Designing a minibinder against ribosome-binding factor A

A lone phenylalanine sits on a loop within the binding site on ribosome-binding factor A from Pseudomonadota. The site also takes in a short strand, a helix bearing neighbouring arginines, and a helical stretch rich in hydrophobic side chains. All structures and changes in binding described here come from computation, and none has been measured.

The target sequence, possibly one domain of the protein: MSKNRPPSQRQLKAGELIRRALSEILAKENIRDPDLQGVSVTISEVRASPDLKHAIVYAAPLGGGDAEKTVKALQRCGSFLRGRLGKEMEMKSTPRLKFVADTSFDTAEDMQRLLNQPQVKQDLGKEY

The starting binder, of 74 residues: SPALYKLVVSLVKQAIKKFGDDPLKELYNKIVEENLINDSEKMLFYVEEAIAEVESPVIKKYLLYIEVIVLKNQ

A model of the two together, with the target as the first chain:
């Protein structure tokens, strides 16, 4: 069988669970890497390998910025992120993480425009 | 939280106005009909379900943004 087989339901479910867990970890952890300071990371997709030993994580900085720099920083933190992922999931073996830039994000300007609308800023009193 | 609820409802309404997508309308209805003003965990769950269901890459990116807002303000 080809290595390009469509992912199984097990792979798809694992990918989505990992995506949600990593999104939560990255939003709530204070990661001290200087290239991640002040950066809101979006995890758009996670592709698990058939044996679930590896996962490709598609990521981008929200609101624009240097996606390759962000991905390199995420990869430097890979062991830490894998450890936190293992603690949050009930998997017997936690996949190794490879981070890849999601280059399909063309809406950064539109998102910044939404955040800077006076009504949105008044409701939260915060920047995003 | 009332502030988070108000923001998320506003963002989803604006997305419906812009895109008209059925998953977005369903997300809005779940948030409002279940009155999730103080249940950010359930709000997050519905946002993440919408992300998994949406086929449009543009709408998915918008929902991913809303997910980050909810996660950071829980």
């Amino acid at each position: 069988m080809s290595k390009n087989r469509p992912p199984s339901q097990r792979q798809l479910k694992a990918g989505e669970l990992i995506r949600r867990a990593l999104s939560e970890i990255l939003a709530k952890e204070n990661i001290r890497d200087p290239d991640l300071q002040g950066v809101s990371v979006t995890i758009s997709e996670v592709r698990a390998s058939p044996d679930l030993k590896h996962a490709i994580v598609y990521a981008a900085p929200l609101g624009g910025g240097d996606a390759e720099k962000t991905v390199k920083a995420l990869q430097r933190c890979g062991s830490f992120l894998r450890g936190r992922l293992g603690k949050e999931m009930e998997m017997k073996s936690t996949p190794r993480l490879k981070f890849v830039a999601d280059t399909s994000f063309d809406t950064a300007e539109d998102m910044q425009r939404l955040l800077n609308q006076p009504q949105v800023k008044q409701d939260l009193g915060k920047e995003y | 939280s009332p502030a988070l609820y108000k923001l998320v409802v506003s963002l989803v309404k604006q997305a419906i106005k812009k895109f008209g997508d059925d998953p977005l309308k369903e997300l809005y209805n779940k948030i409002v009909e279940e009155n999730l003003i103080n249940d950010s965990e359930k709000m997050l769950f519905y946002v993440e379900e919408a992300i998994a269901e949406v086929e449009s890459p543009v709408i998915k990116k918008y929902l991913l943004y809303i997910e980050v807002i909810v996660l950071k303000n829980q």

The binder meets the target mainly through its fourth helix. Each variant carries substitutions made in the incumbent, the best binder so far, and is compared with it.

Binder Tyr62, in helix 4, rests against target Met111 and Leu114. Does p.Tyr62Phe weaken predicted binding? No, it looks essentially unaffected, and the incumbent stays. Phenylalanine keeps the contact with target Leu114 and loses that with Met111, suggesting that the hydroxyl adds little here.

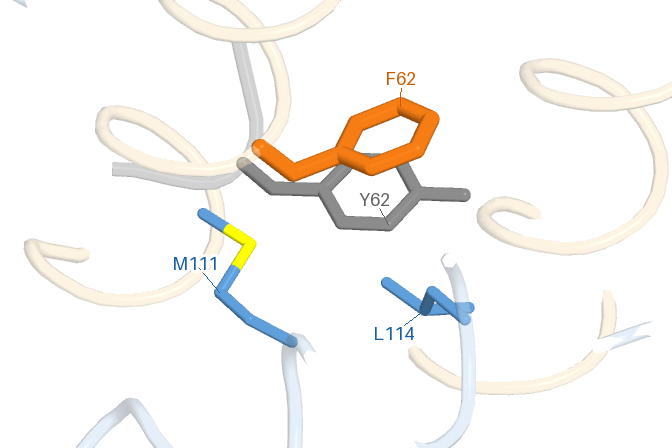
The p.Tyr62Phe site with target Met111 and Leu114, showing the old side chain in gray, the new one in orange and target residues in blue. Throughout, dashed lines are the polar contacts of just the one model drawn; some don't hold up in repeat predictions, and the text doesn't count them.

Binder Ile69, in helix 4, only grazes target Leu115 and Tyr128. How does p.Ile69Thr compare with the incumbent in affinity? It is predicted to fall short and is dropped. The variant has no reliably modelled position on the target, so contacts cannot explain the loss. A smaller, more polar side chain may suit this hydrophobic neighbourhood less well.

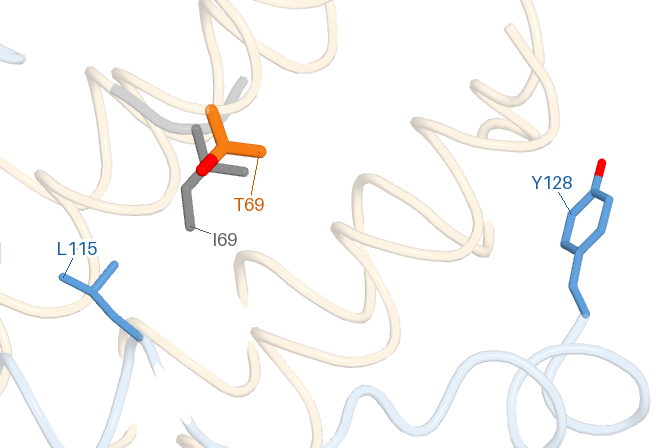
The p.Ile69Thr site with target Leu115 and Tyr128.

Binder Leu71, in helix 4, lies along target Ser23, Glu24 and Ala27. What is the binding outcome of p.Leu71Ala? Predicted binding is impaired, so leucine stays. No dependable bound arrangement emerges, but alanine is plausibly too short to cover this face of the target helix.

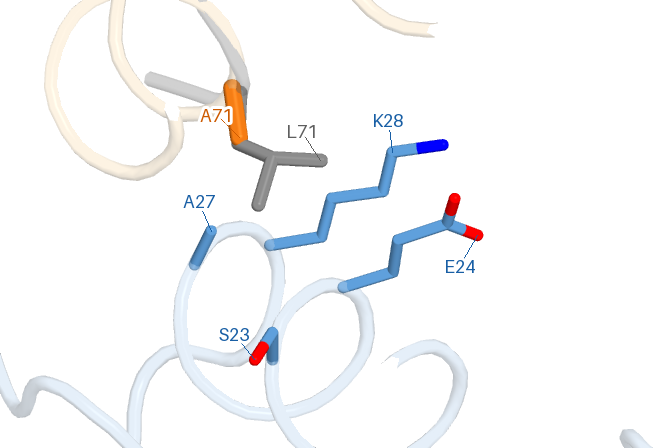
The p.Leu71Ala site with target Ser23, Glu24, Ala27 and Lys28.

Binder Tyr65, in helix 4, sits among target Leu62, Met111 and Leu115. Does p.Tyr65Gln weaken binding? No, it is predicted to strengthen it greatly, and the variant becomes the incumbent. Glutamine touches target Leu62, Phe105 and Met111, and forms hydrogen bonds to target Thr107 and the backbone of Gly63. Its slim amide probably satisfies polar groups that the bulky ring could not.

Elsewhere, binder Ala3 reaches target Asp123, and binder Leu64 exchanges target Thr42 for Arg19. Binder Lys61 gains a salt bridge to target Asp102 while losing its packing and backbone hydrogen bond with target Ser104.

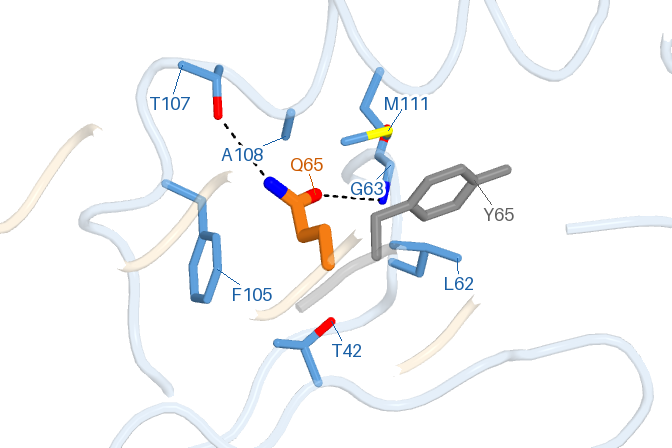
The p.Tyr65Gln site with target Leu62, Gly63, Phe105, Thr107 and Met111.

Binder Lys72, in helix 4, touches target Ala27 and Ser40, hydrogen bonds to that serine, and bonds through its own backbone to target Lys126. How does the affinity of p.Lys72Tyr compare with the incumbent's? It is predicted to fall far short, and the variant is set aside. The complex cannot be modelled with confidence. Perhaps the rigid ring is hard to accommodate with the neighbours it has in this design.

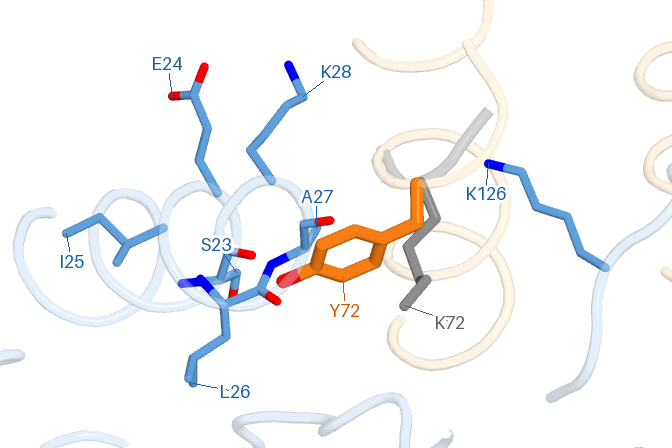
The p.Lys72Tyr variant laid onto the earlier design's pose, with target Ser23 through Lys28 and Lys126.

Binder Gln14, in helix 1, leans on target Leu114. How would you characterise the outcome of p.Gln14Met? Computed binding is impaired, and glutamine is retained. Methionine touches the same target leucine, so the contacts leave the loss unexplained.

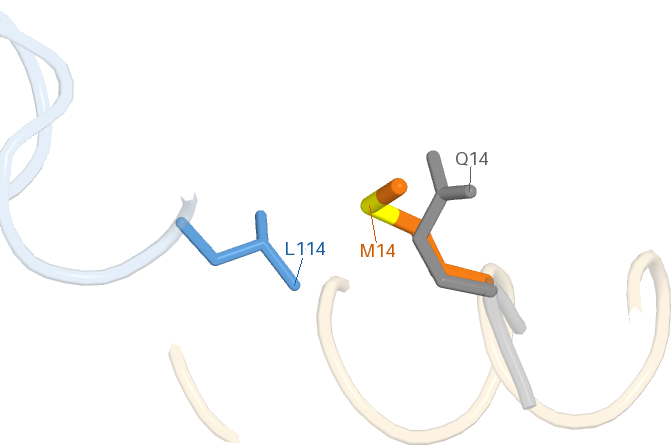
The p.Gln14Met site with target Leu114.

Binder Gln65 fits against target Leu62, Phe105 and Met111 while hydrogen bonding to target Gly63 and Thr107. Does p.Gln65Leu weaken predicted binding? Yes, severely, and the incumbent stands. No trustworthy structure of the complex results. Leucine is similar in size but its side chain cannot form hydrogen bonds, which supports the inference that this position needs polarity as well as fit.

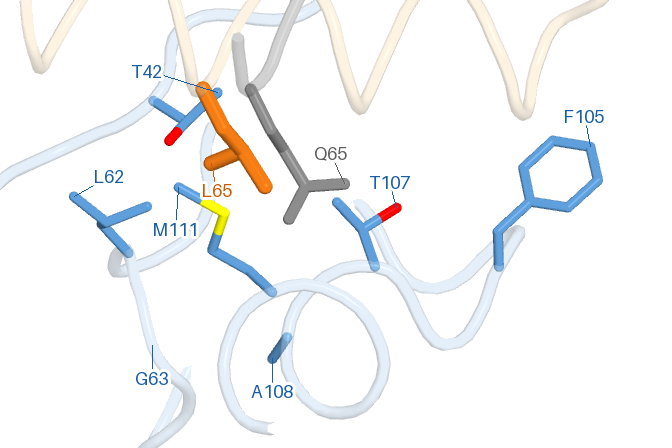
The p.Gln65Leu site with target Leu62, Gly63, Phe105, Thr107 and Met111.

Binder Leu7, in helix 1, now touches target Leu115 and Val120. How does p.Leu7Met compare in predicted affinity? It matches the incumbent closely and is not adopted. Methionine meets target Leu115 and Leu124, while binder Lys72 loses its hydrogen bond to target Ser40 and binder Asn73 its packing against target Lys126. The patch seems to accept either hydrophobic side chain.

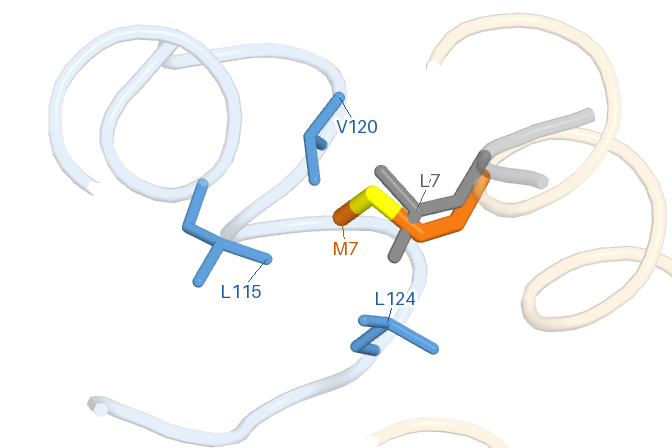
The p.Leu7Met site with target Leu115, Val120 and Leu124.

Binder Glu67, in helix 4, forms a salt bridge with target Arg19. What does p.Glu67Asp do to binding? It is predicted to impair it, so glutamate stays. Aspartate only brushes that arginine, probably because it is a methylene shorter. Binder Glu48 picks up a salt bridge to target Arg19 but also comes near the like charge of target Glu16.

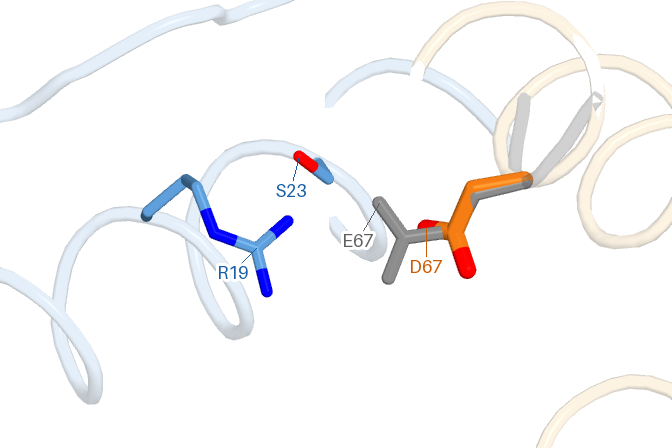
The p.Glu67Asp site with target Arg19 and Ser23.

In binder helix 1, Ala3 touches target Asp123 and Leu124, and Lys18 pairs with target Asp110. In helix 4, binder Lys61 pairs with target Asp102, hydrogen bonds to Ser104 and lies against Phe105. Does p.Ala3Leu/p.Lys18Asp/p.Lys61Leu weaken binding? Yes, the predicted loss is large, and the variant is discarded. Its placement on the target is uncertain. Removing both lysines from acidic partners is a likely cause, though no single substitution can be blamed.

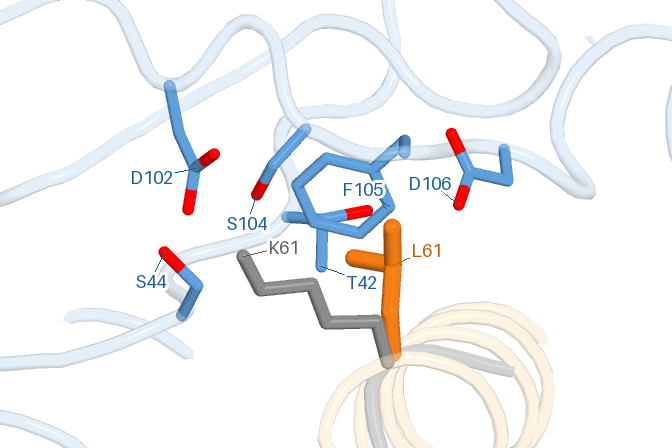
The p.Lys61Leu site, with the variant laid onto the earlier design's pose, beside target Ser44, Asp102, Ser104 and Phe105.

Binder Ala52, in helix 3, has no lasting contact with the target. How does p.Ala52Lys compare in affinity? It is predicted to outperform the incumbent and takes its place. Lysine makes no steady contact either, but binder Glu67 gains a salt bridge to target Arg20, binder Gln65 reaches target Thr42, and binder Lys72 reaches target Tyr128. The benefit appears indirect, and the contacts do not reveal how it arises.

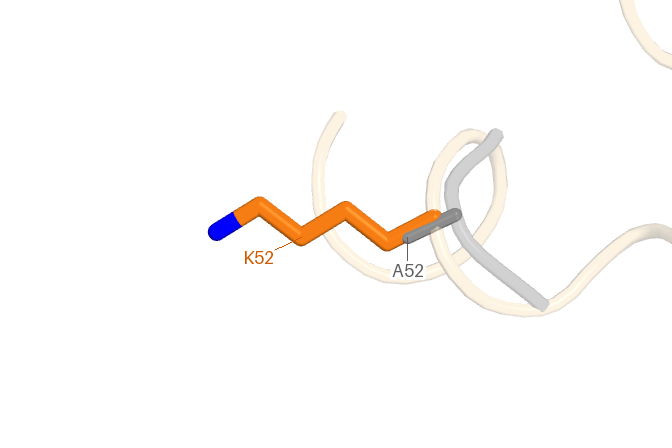
The p.Ala52Lys site, with no target residue close enough to be drawn.

Binder Ala15, in helix 1, makes no persistent target contact. Binder Glu48, in helix 3, forms a salt bridge with target Arg20, and binder Leu64, in helix 4, touches target Arg19 and Ser44. What is the outcome of p.Ala15Leu/p.Glu48Arg/p.Leu64Arg? Predicted binding is greatly impaired, and the incumbent stays.

Binder Leu15 skims target Leu114, and binder Arg64 hydrogen bonds to the backbone of target Ser44. Binder Arg48 pairs with target Glu24 but sits close to target Arg19 and Arg20. Helix 1 contacts also shift, with binder Leu7 losing target Val120 and binder Leu11 gaining target Leu115. Adding two arginines near the target's own may concentrate too much positive charge, although the substitutions' effects cannot be separated.

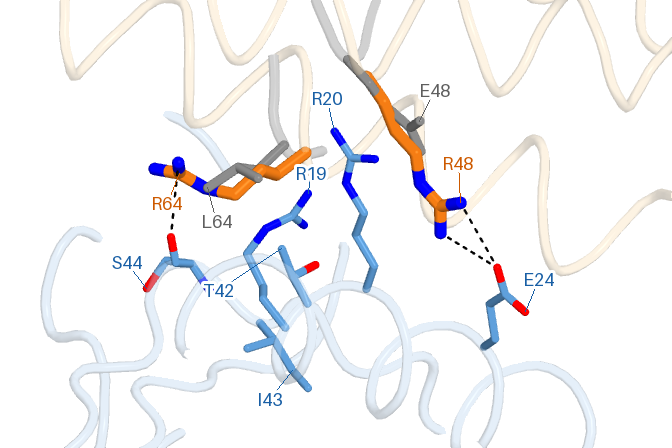
The p.Glu48Arg/p.Leu64Arg sites with target Arg19, Arg20, Glu24 and Ser44.

Binder Ser10, in helix 1, scarcely reaches target Leu114. Binder Gln65 hydrogen bonds to target Gly63 and Thr107 amid close packing, and binder Glu67 pairs with target Arg19 and Arg20. Does p.Ser10Lys/p.Gln65Phe/p.Glu67Asp weaken predicted binding? Yes, by a wide margin, and nothing is carried forward. No convincing bound structure is found. Losing the amide and shortening the acid both echo earlier setbacks, but their shares, and that of the new lysine, are unknown.

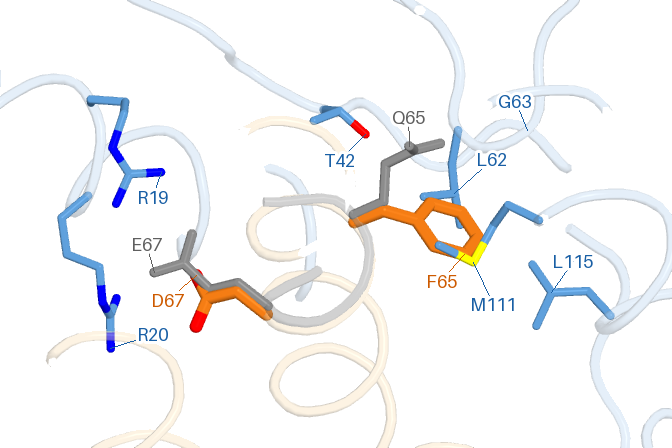
The p.Gln65Phe/p.Glu67Asp sites, with the variant laid onto the earlier design's pose, beside target Arg19, Arg20, Leu62, Gly63 and Met111.

Binder Glu48 pairs with target Arg20, and binder Val68, in helix 4, touches target Thr42. Binder Lys72 contacts target Ala27, Ser40, Lys126 and Tyr128. How does p.Glu48Arg/p.Val68Thr/p.Lys72Tyr compare in affinity? It is predicted to outperform the incumbent, and all three substitutions are carried forward.

Binder Arg48 again pairs with target Glu24 despite the nearby arginines. Binder Thr68 hydrogen bonds to target Thr42 and touches target Ser40 and Leu62. Binder Tyr72 lies against target Leu26, Ala27 and Ser40, hydrogen bonding to the backbones of target Leu26 and Val41. Among other shifts, binder Ile69 gains target Leu62, while binder Gln65 loses target Thr42 and the bond to Gly63.

The same tyrosine fared badly alone, so its value seems to depend on context. Binder Thr68, one helical turn away, may help seat it, but binder Arg48 or the previously adopted Lys52 could also matter.

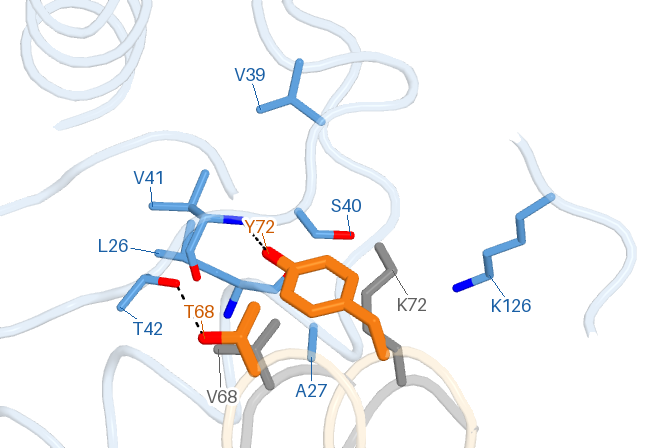
The p.Val68Thr/p.Lys72Tyr sites with target Leu26, Ala27, Ser40, Val41 and Thr42.

Binder Ala3, in helix 1, touches target Asp123. How would you characterise the outcome of p.Ala3Leu? Predicted binding is about unchanged, and alanine stays. Leucine meets the same aspartate, while binder Asn73 loses target Leu124. This tolerance hints that the lysine substitutions caused the earlier loss involving p.Ala3Leu, though the background has since changed.

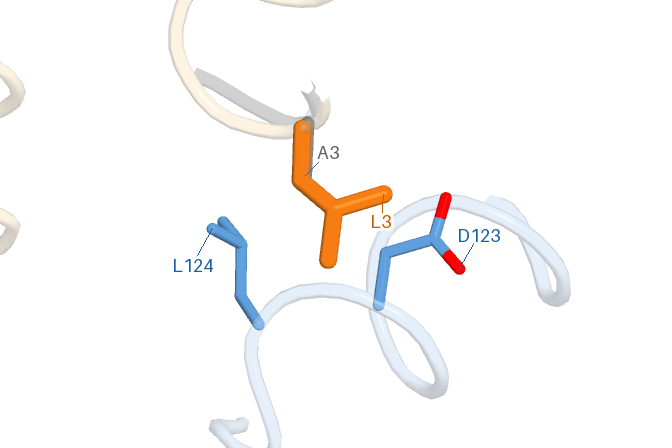
The p.Ala3Leu site with target Asp123 and Leu124.

Binder Asn73, at the end of helix 4, touches target Leu124 and hydrogen bonds to target Lys126 and Tyr128. Does p.Asn73Leu weaken predicted binding? No, it looks much the same, and the incumbent stays. Leucine keeps the packing but loses those bonds. Binder Gln14 also loses target Leu114, and binder Tyr72 its backbone bond to target Lys126. Hydrogen bonds to this possibly flexible target tail may be worth little.

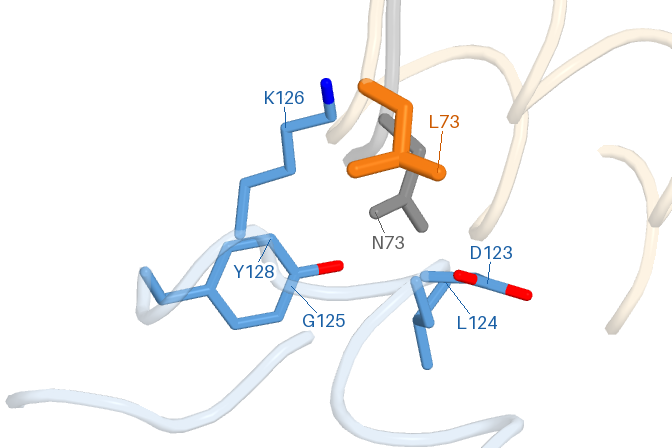
The p.Asn73Leu site with target Leu124, Lys126 and Tyr128.

The best design overall carries p.Glu48Arg/p.Ala52Lys/p.Tyr65Gln/p.Val68Thr/p.Lys72Tyr. It is predicted to bind far better than the starting binder, and its interface is modelled with confidence.

Its sequence: SPALYKLVVSLVKQAIKKFGDDPLKELYNKIVEENLINDSEKMLFYVREAIKEVESPVIKKYLLQIETIVLYNQ

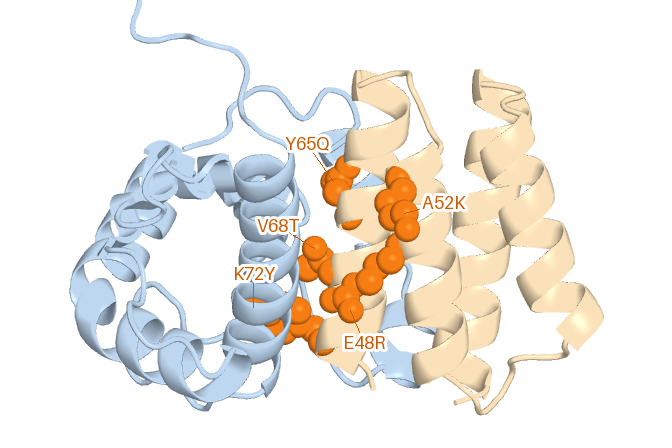
The whole final complex, with the target pale blue, the binder pale orange and the side chains that differ from the start as orange spheres.

The predictions favor an interface carried by binder helix 4. The clearest preference is glutamine at position 65, fitting beside target Phe105 and Met111 while hydrogen bonding to target Thr107. They also favor glutamate at binder position 67, long enough to reach target Arg19, and substantial hydrophobic side chains at 69 and 71. Binder Thr68 and Tyr72 add hydrogen bonds around the target strand, but are supported only together with binder Arg48, in a design that already has the helpful Lys52.

Binder helix 1 covers the target's hydrophobic stretch, with leucine or methionine acceptable at position 7 and glutamine preferred to methionine at 14. Binder Lys18 and Lys61 face target acids and seem worth keeping, while positions 3 and 73 tolerate leucine. The predictions argue against a hydrophobic or aromatic residue at binder position 65, smaller side chains at 67, 69 or 71, tyrosine at 72 without its accompanying substitutions and, less certainly, arginines at both 48 and 64.